# Designing a minibinder for an abalone PI3K regulatory subunit

The target is phosphatidylinositol 3-kinase regulatory subunit gamma-like isoform X1 from Haliotis, possibly just one domain of it: MHANGVKSSDDNMSDSHSYWAAIYYNSSNRDKANDIIRQLAEDGVFLVRDGTQGDKVLVVYADNKPRKFRIENVQGKYCLESNHEVVYSSVEELLHYYYTTFLPHYNVYLTTPFQLHPRFSSDMMW

The starting design is a 94-residue minibinder: SRRLFRRRFRIFRELAEGRQALLRRMFRAAREGREEEAEELAAAVEALQAEASSLLEEFISRLSPEEQARLRRYHAVQSSFMEFRLRVFRRERQ

Modelled complex:
Amino acid sequence: MHANGVKSSDDNMSDSHSYWAAIYYNSSNRDKANDIIRQLAEDGVFLVRDGTQGDKVLVVYADNKPRKFRIENVQGKYCLESNHEVVYSSVEELLHYYYTTFLPHYNVYLTTPFQLHPRFSSDMMW
Amino acid sequence: SRRLFRRRFRIFRELAEGRQALLRRMFRAAREGREEEAEELAAAVEALQAEASSLLEEFISRLSPEEQARLRRYHAVQSSFMEFRLRVFRRERQ
Repeated sequence: MHANGVKSSDDNMSDSHSYWAAIYYNSSNRDKANDIIRQLAEDGVFLVRDGTQGDKVLVVYADNKPRKFRIENVQGKYCLESNHEVVYSSVEELLHYYYTTFLPHYNVYLTTPFQLHPRFSSDMMW
Repeated sequence: SRRLFRRRFRIFRELAEGRQALLRRMFRAAREGREEEAEELAAAVEALQAEASSLLEEFISRLSPEEQARLRRYHAVQSSFMEFRLRVFRRERQ
């Protein structure tokens, strides 16, 4: 065991592959992504999908429908397009910040990765 | 059974939601200069985390392997969120 005992930032920040697997919708079908979030219909339930420009898009249920937030990547630093003052070195870290701070324009926190919601079923992703 | 799983999952959701609410209060207290309150709230977050962790092995008994995996995954993901925010809080106090 190394004297530095401190786990890597990946270990300390999250179990990245497990967290990413719980939040990522790996499909080009953005209407289906919206449908999943709409079906779960609970404030703060969310997913991340790909955008059209190599960016990521956070989709969150807020104010009675799916709401989109672009995640910008500038040289490995991530922020929401709507709040450039909050910047992290990974999408996962950025999202963890928004568990404790309202999303821009809404009084909603992130709460639940979509695949972890008790009503989620894999057939919702067809 | 699915009824048992849904009931136990809801308890874990309530514990996670309670920790998130305490974390929000903790950061607010710190921003407003109430350091002793912030430290008490940090300890309360840790206490709820310990409670959730101690319940996990009991709650996965009698669940199917798939249900066990879902509850463990939920707990692990929500725990990593809490641990990250506590580390940020403590780093800011150095």

The site combines target helix residues, including Y19, A22, H96, Y99, T100 and L116, with loop residues such as E42, Y109 to P113, H117 and P118. The binder meets it with helices 1 and 3. All structures here, and every gain, loss or tie, are computed rather than measured.

Each design makes one or two swaps in the current lead, the best binder so far, and is compared with it.

## Around target Y99 and T100

Problem: What do R73K and R85E, both on helix 3, do to the starting design?

Solution: The modelled interaction gets weaker. Binder R73 hydrogen-bonds to the backbone of target A21 and rests against A22 and L116, whereas lysine finds no lasting partner. Binder E85 trades arginine's hydrogen bond with target T100 for one with H96, and touches H96 and Y99. The binder also docks differently, and neither swap can be blamed alone.

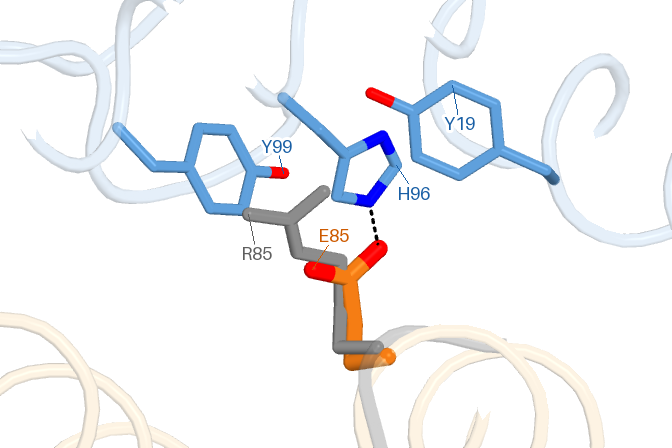
R85E near target Y19, H96 and Y99, with the old binder laid onto the new pose, the old side chain gray, the new one orange and target residues blue. Here and below, any dashes link polar atoms that lie close in one sampled model; only those that persist from model to model count as bonds in the text.

Problem: How does R24M, on helix 1, fare?

Solution: It is disfavored by the calculation. Methionine keeps arginine's packing against target T100 and Y109 but cannot donate its hydrogen bond to the Y99 backbone. Binder Q20 and R70 gain backbone hydrogen bonds while R73 loses one, so the contacts offer no simple explanation.

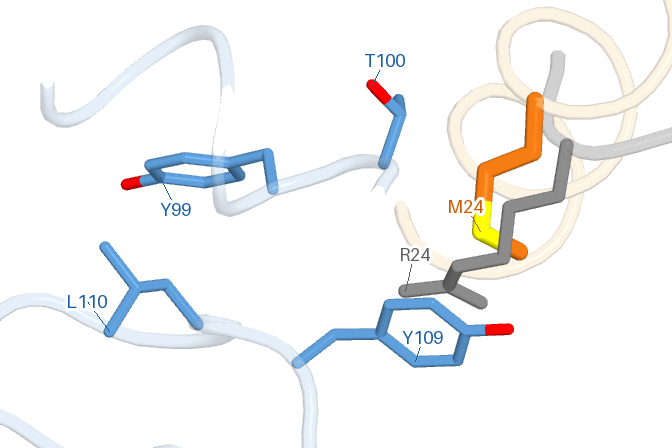
R24M beside target Y99, T100, Y109 and L110.

Problem: What comes of enlarging a helix 3 ring with F81W?

Solution: Predicted binding is about the same, so the swap is not kept. Phenylalanine lies against target H96 and Y99, and tryptophan additionally reaches Y19, F46 and P113. There seems to be room for the larger ring, but touching more residues brings no clear benefit.

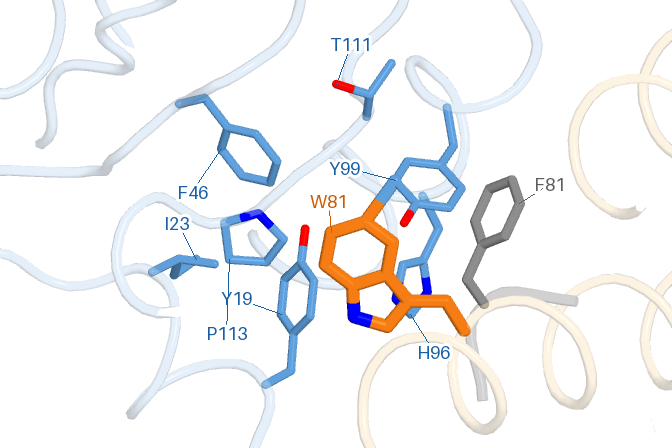
F81W among target Y19, I23, F46, H96, Y99, T111 and P113.

## Along helix 3

Problem: What happens when V77I and S80L add hydrophobic bulk to this helix?

Solution: The result is a predicted loss. Binder position 77 keeps target L116 but exchanges Y19 for S18. Binder S80 only grazes target D15 and H96, and leucine there makes no stable contact. The added nonpolar surface may go unburied, though this design cannot separate the two swaps.

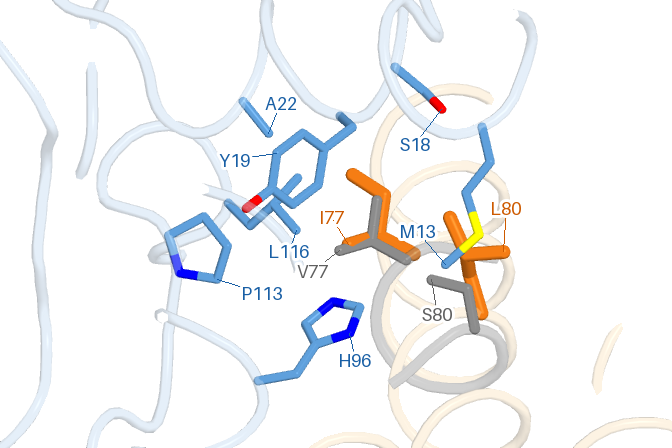
V77I and S80L with target M13, S18, Y19, A22, H96, P113 and L116.

Problem: Farther along the helix, what does R87L do?

Solution: The calculation is indifferent, and the current lead stands. Arginine just brushes target N12, and leucine holds on to nothing, suggesting a peripheral position. Binder Q20 gains hydrogen bonds to the target backbone at Y99 and L110, with no evident payoff.

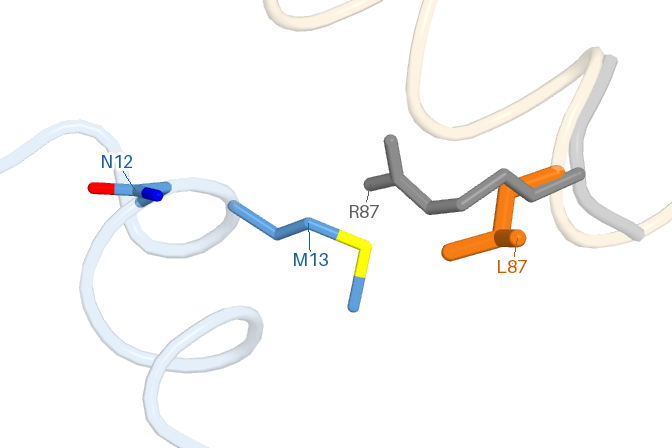
R87L near target N12 and M13.

Problem: How does a design carrying R73S and Y74K compare?

Solution: It is expected to be a weaker binder. Both original side chains lean on target L116, and binder R73 also engages target A21 and A22. Neither replacement keeps a steady contact, and the binder adopts another pose. Uncovering the hydrophobic L116 is a plausible cost of the pair.

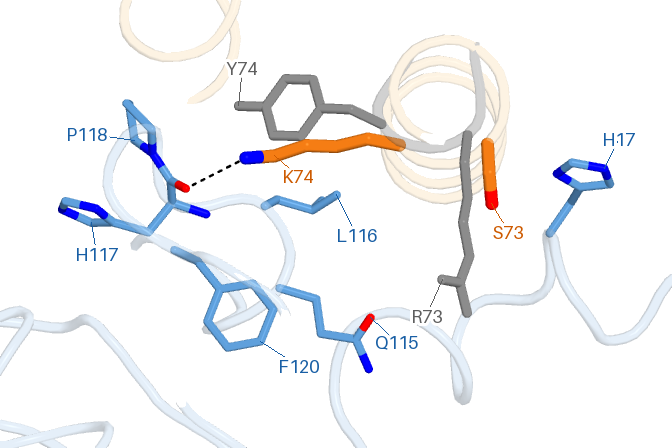
R73S and Y74K, with the old binder overlaid on the new pose, near target H17, Q115, L116, H117, P118 and F120.

Problem: What if Q78S on helix 3 is paired with F9L on helix 1?

Solution: The calculation disfavors the pair. Serine touches target L116 but lacks glutamine's hydrogen bond to the T111 backbone, while leucine gives up phenylalanine's contact with target P118. The pose shifts, creating some new packing but breaking the salt bridge from binder R13 to target E42 and pulling binder R24 off target T100 and Y109. Either shortened side chain could be responsible.

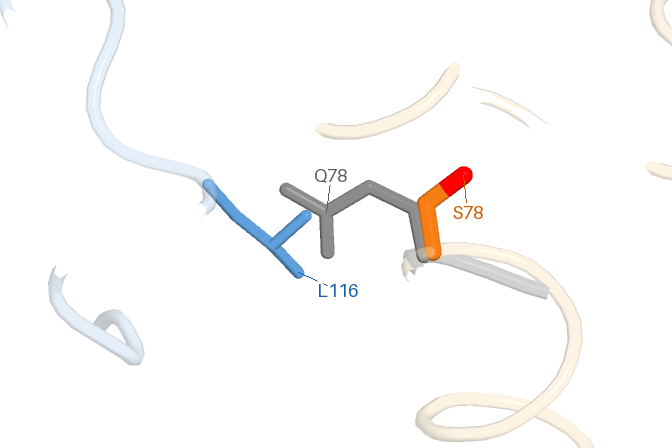
Q78S beside target L116, with the old binder overlaid on the new pose.

## The patches at target Y109 and H117

Problem: R24K keeps the positive charge at this helix 1 position. What follows?

Solution: A large predicted loss. Arginine packs against target T100 and Y109 and bonds to the Y99 backbone, but with lysine the complex cannot be placed reliably, leaving no new contacts to interpret. Charge alone is apparently not what this position needs.

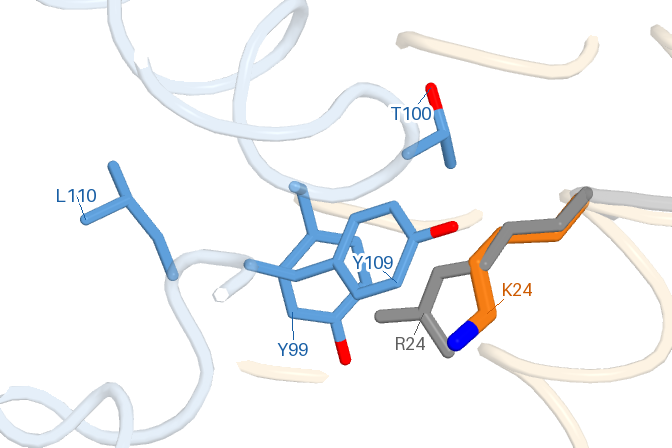
R24K with target Y99, T100, Y109 and L110.

Problem: What is the effect of R70Y, early in helix 3?

Solution: The modelled interaction gets stronger, and this design becomes the current lead. Arginine's hydrogen bond to the backbone of target H117 gives way to one from tyrosine to the L116 backbone, and binder V77 picks up target A22. A stiffer side chain may present its hydrogen-bonding group at a smaller cost in flexibility.

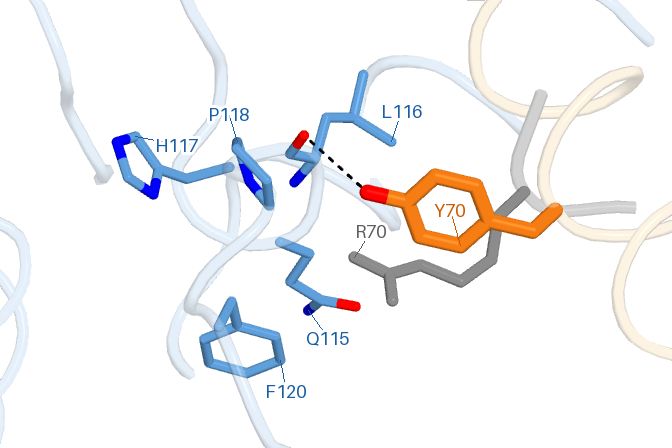
R70Y beside target Q115, L116, H117, P118 and F120.

Problem: With R70Y in place, how does R24H fare?

Solution: Weaker binding is predicted. Histidine touches target F102 and Y109 but loses the T100 packing and the bond to the Y99 backbone. Binder F27 also leaves target T100, while binder Q20 moves its backbone bonding from target T111 to Y99 and L110. The flat ring may cover the T100 surface poorly.

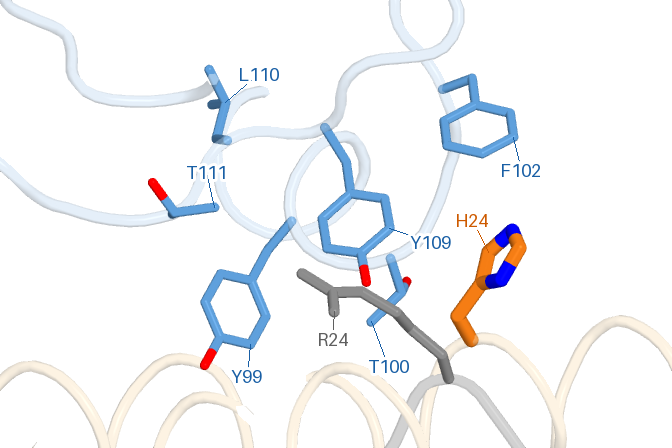
R24H among target Y99, T100, F102, Y109, L110 and T111.

Problem: What does R24I do at the same position?

Solution: It brings a predicted gain and joins R70Y in the current lead. Isoleucine drops the bond to target Y99 and retains the packing against T100 and Y109. Binder Q20 switches from the target T111 backbone to Y99 and L110, but those new bonds also appear with methionine and histidine, so they cannot alone explain the gain. Isoleucine's compact, branched shape may fit best, although methionine, tested on an earlier lead, touches the same residues.

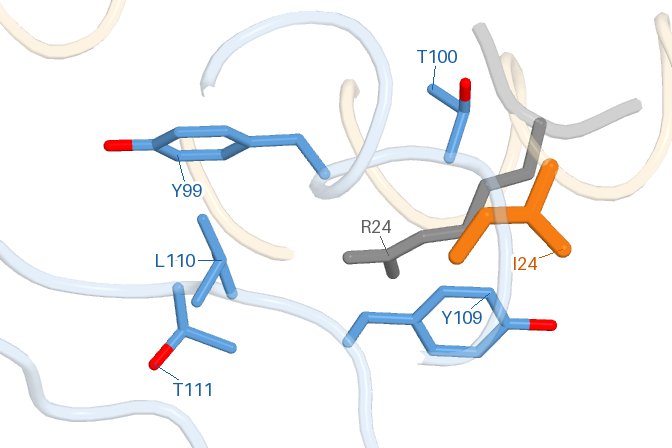
R24I with target Y99, T100, Y109, L110 and T111.

## From target P118 across Y19 to T100

Problem: What results from combining F9Y on helix 1 with F81V on helix 3?

Solution: This design is expected to be a stronger binder, and both swaps pass into the current lead. Tyrosine preserves the contact with target P118, and its hydroxyl allows a hydrogen bond to the L116 backbone. Valine, though smaller than phenylalanine, still meets target H96 and Y99 and adds Y19. Some contacts lapse, including binder F84 with target Y88. Neither swap can be credited alone.

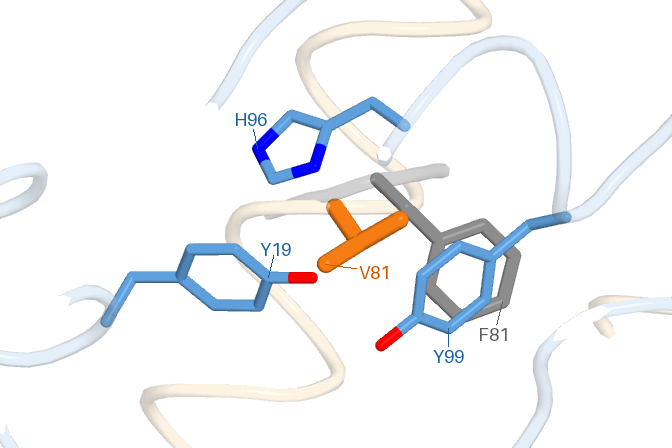
F81V against target Y19, H96 and Y99.

Problem: What does V77I do by itself?

Solution: The modelled interaction is essentially unchanged, and valine stays. Both branched side chains sit against target Y19 and L116, so an extra carbon seems tolerated. This casts suspicion on S80L in the earlier pair, though the lead has changed since.

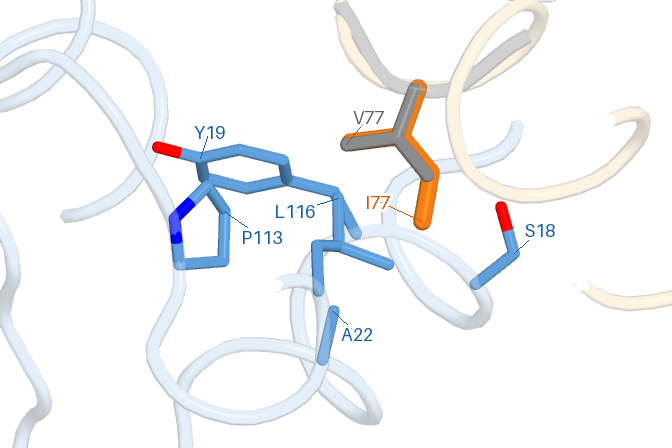
V77I among target S18, Y19, A22, P113 and L116.

Problem: How does removing a helix 3 charge with R85I turn out?

Solution: It is a computed tie, so arginine remains. Arginine lies along target H96, Y97 and T100 and hydrogen-bonds to T100, while isoleucine covers H96, Y99 and T100 without that bond. Nonpolar packing can apparently stand in for it.

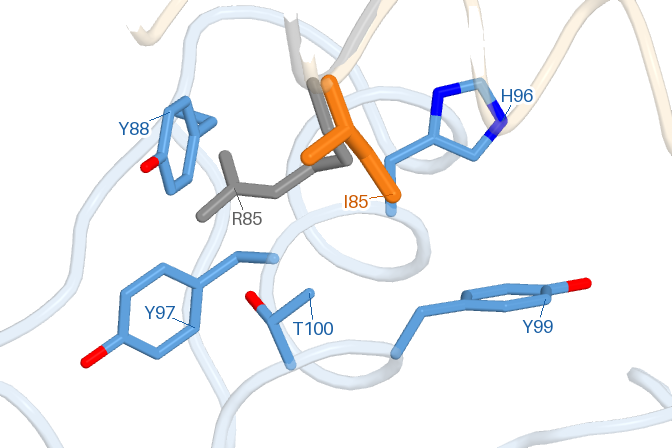
R85I near target Y88, H96, Y97, Y99 and T100.

Problem: On helix 1, what comes of F27Y?

Solution: Predicted binding holds level, and the swap is set aside. Either ring rests on target T100, and the added hydroxyl finds no hydrogen-bonding partner on the target.

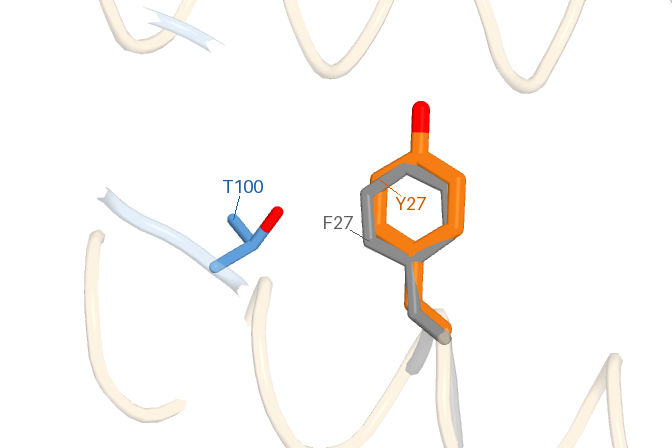
F27Y beside target T100.

Problem: What happens when Y9E puts an acid on helix 1?

Solution: The calculation finds little difference, leaving the current lead in place. Glutamate still touches target P118 but loses the bond to the L116 backbone. Binder Y70 also loses a bond it now makes to the target H117 backbone, and binder E17 approaches the like-charged target E42. The contacts do not explain the tie, but it suggests that the hydrogen bond from binder Y9 is dispensable.

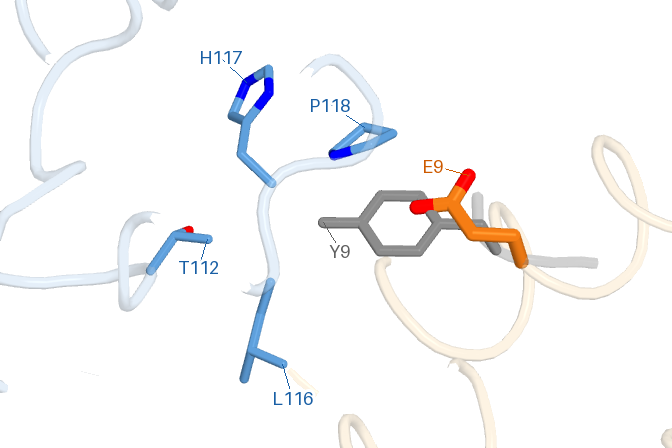
Y9E with target T112, L116, H117 and P118.

Problem: How does R85N, a short polar replacement on helix 3, compare?

Solution: No clear gain or loss is predicted, and arginine is retained. Asparagine keeps both packing and a hydrogen bond with target T100, and replaces the packing against H96 and Y97 with a bond to the H96 backbone. Nearby changes may offset one another: binder S80 bonds to target H96, for example, while binder V81 loses target Y19.

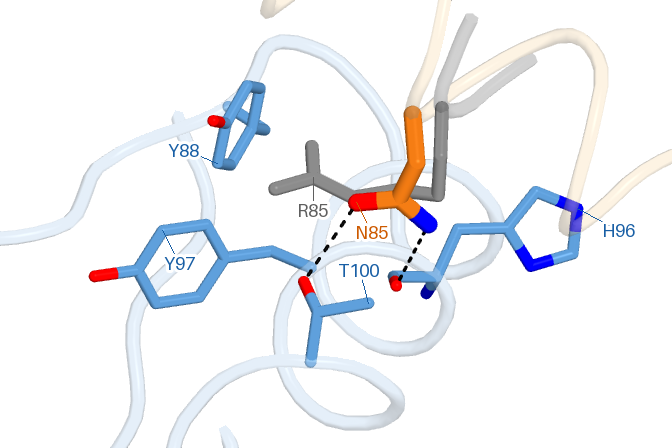
R85N near target Y88, H96, Y97 and T100.

Problem: What does V77Y do in the middle of helix 3?

Solution: The modelled interaction gets much weaker, and valine stays. Tyrosine keeps target Y19 and L116 and adds P113. Despite new contacts with target Y99 elsewhere, binder R73 loses target A22 and Q115, and binder Y74 loses target L116. The bulky ring probably pries its neighbors away.

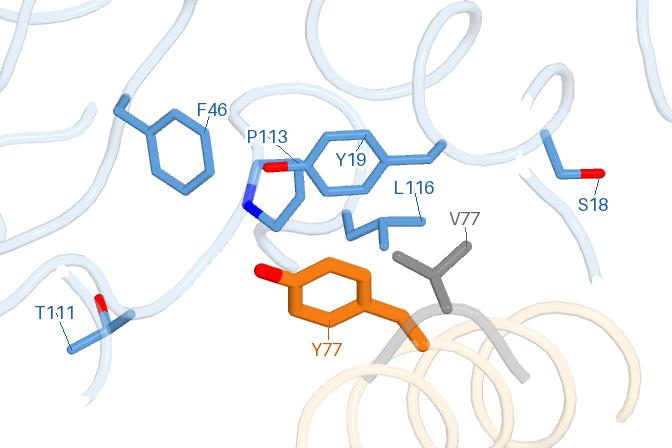
V77Y among target S18, Y19, F46, T111, P113 and L116.

## The whole interface

The best design carries F9Y, R24I, R70Y and F81V. Its interface is modelled with confidence, and the calculation favors it over the start by a wide margin.

Final sequence: SRRLFRRRYRIFRELAEGRQALLIRMFRAAREGREEEAEELAAAVEALQAEASSLLEEFISRLSPEEQAYLRRYHAVQSSVMEFRLRVFRRERQ

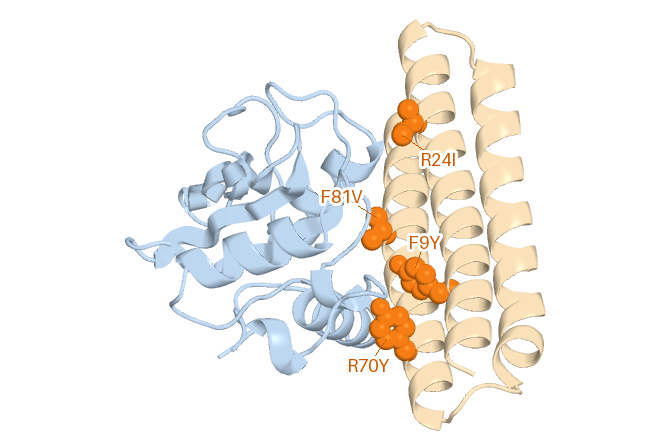
The final complex, with the target pale blue, the binder pale orange and the side chains from F9Y, R24I, R70Y and F81V as orange spheres.

The predictions favor a binder that surrounds target L116, using tyrosine at 70 together with R73, Y74 and a small branched residue at 77. On helix 1 they favor isoleucine at 24, against target T100 and Y109. Polar links frame this packing, though none is tested alone: binder R13 pairs with target E42, binder Q20 bonds to the target backbone at Y99 and L110, and binder Q78 to that of T111.

Other binder positions look more permissive. Position 9 accepts tyrosine or glutamate against target P118, and 27 takes phenylalanine or tyrosine against target T100. Position 81 needs no ring to cover target H96 and Y99, and 85 accepts arginine, isoleucine or asparagine, each touching target T100.

The predictions disfavor lysine at binder position 24 and tyrosine at 77 most strongly, followed by methionine or histidine at 24 and the pair V77I with S80L. They also go against paired swaps that strip contacts from target L116 or P118 and move the binder out of its pose.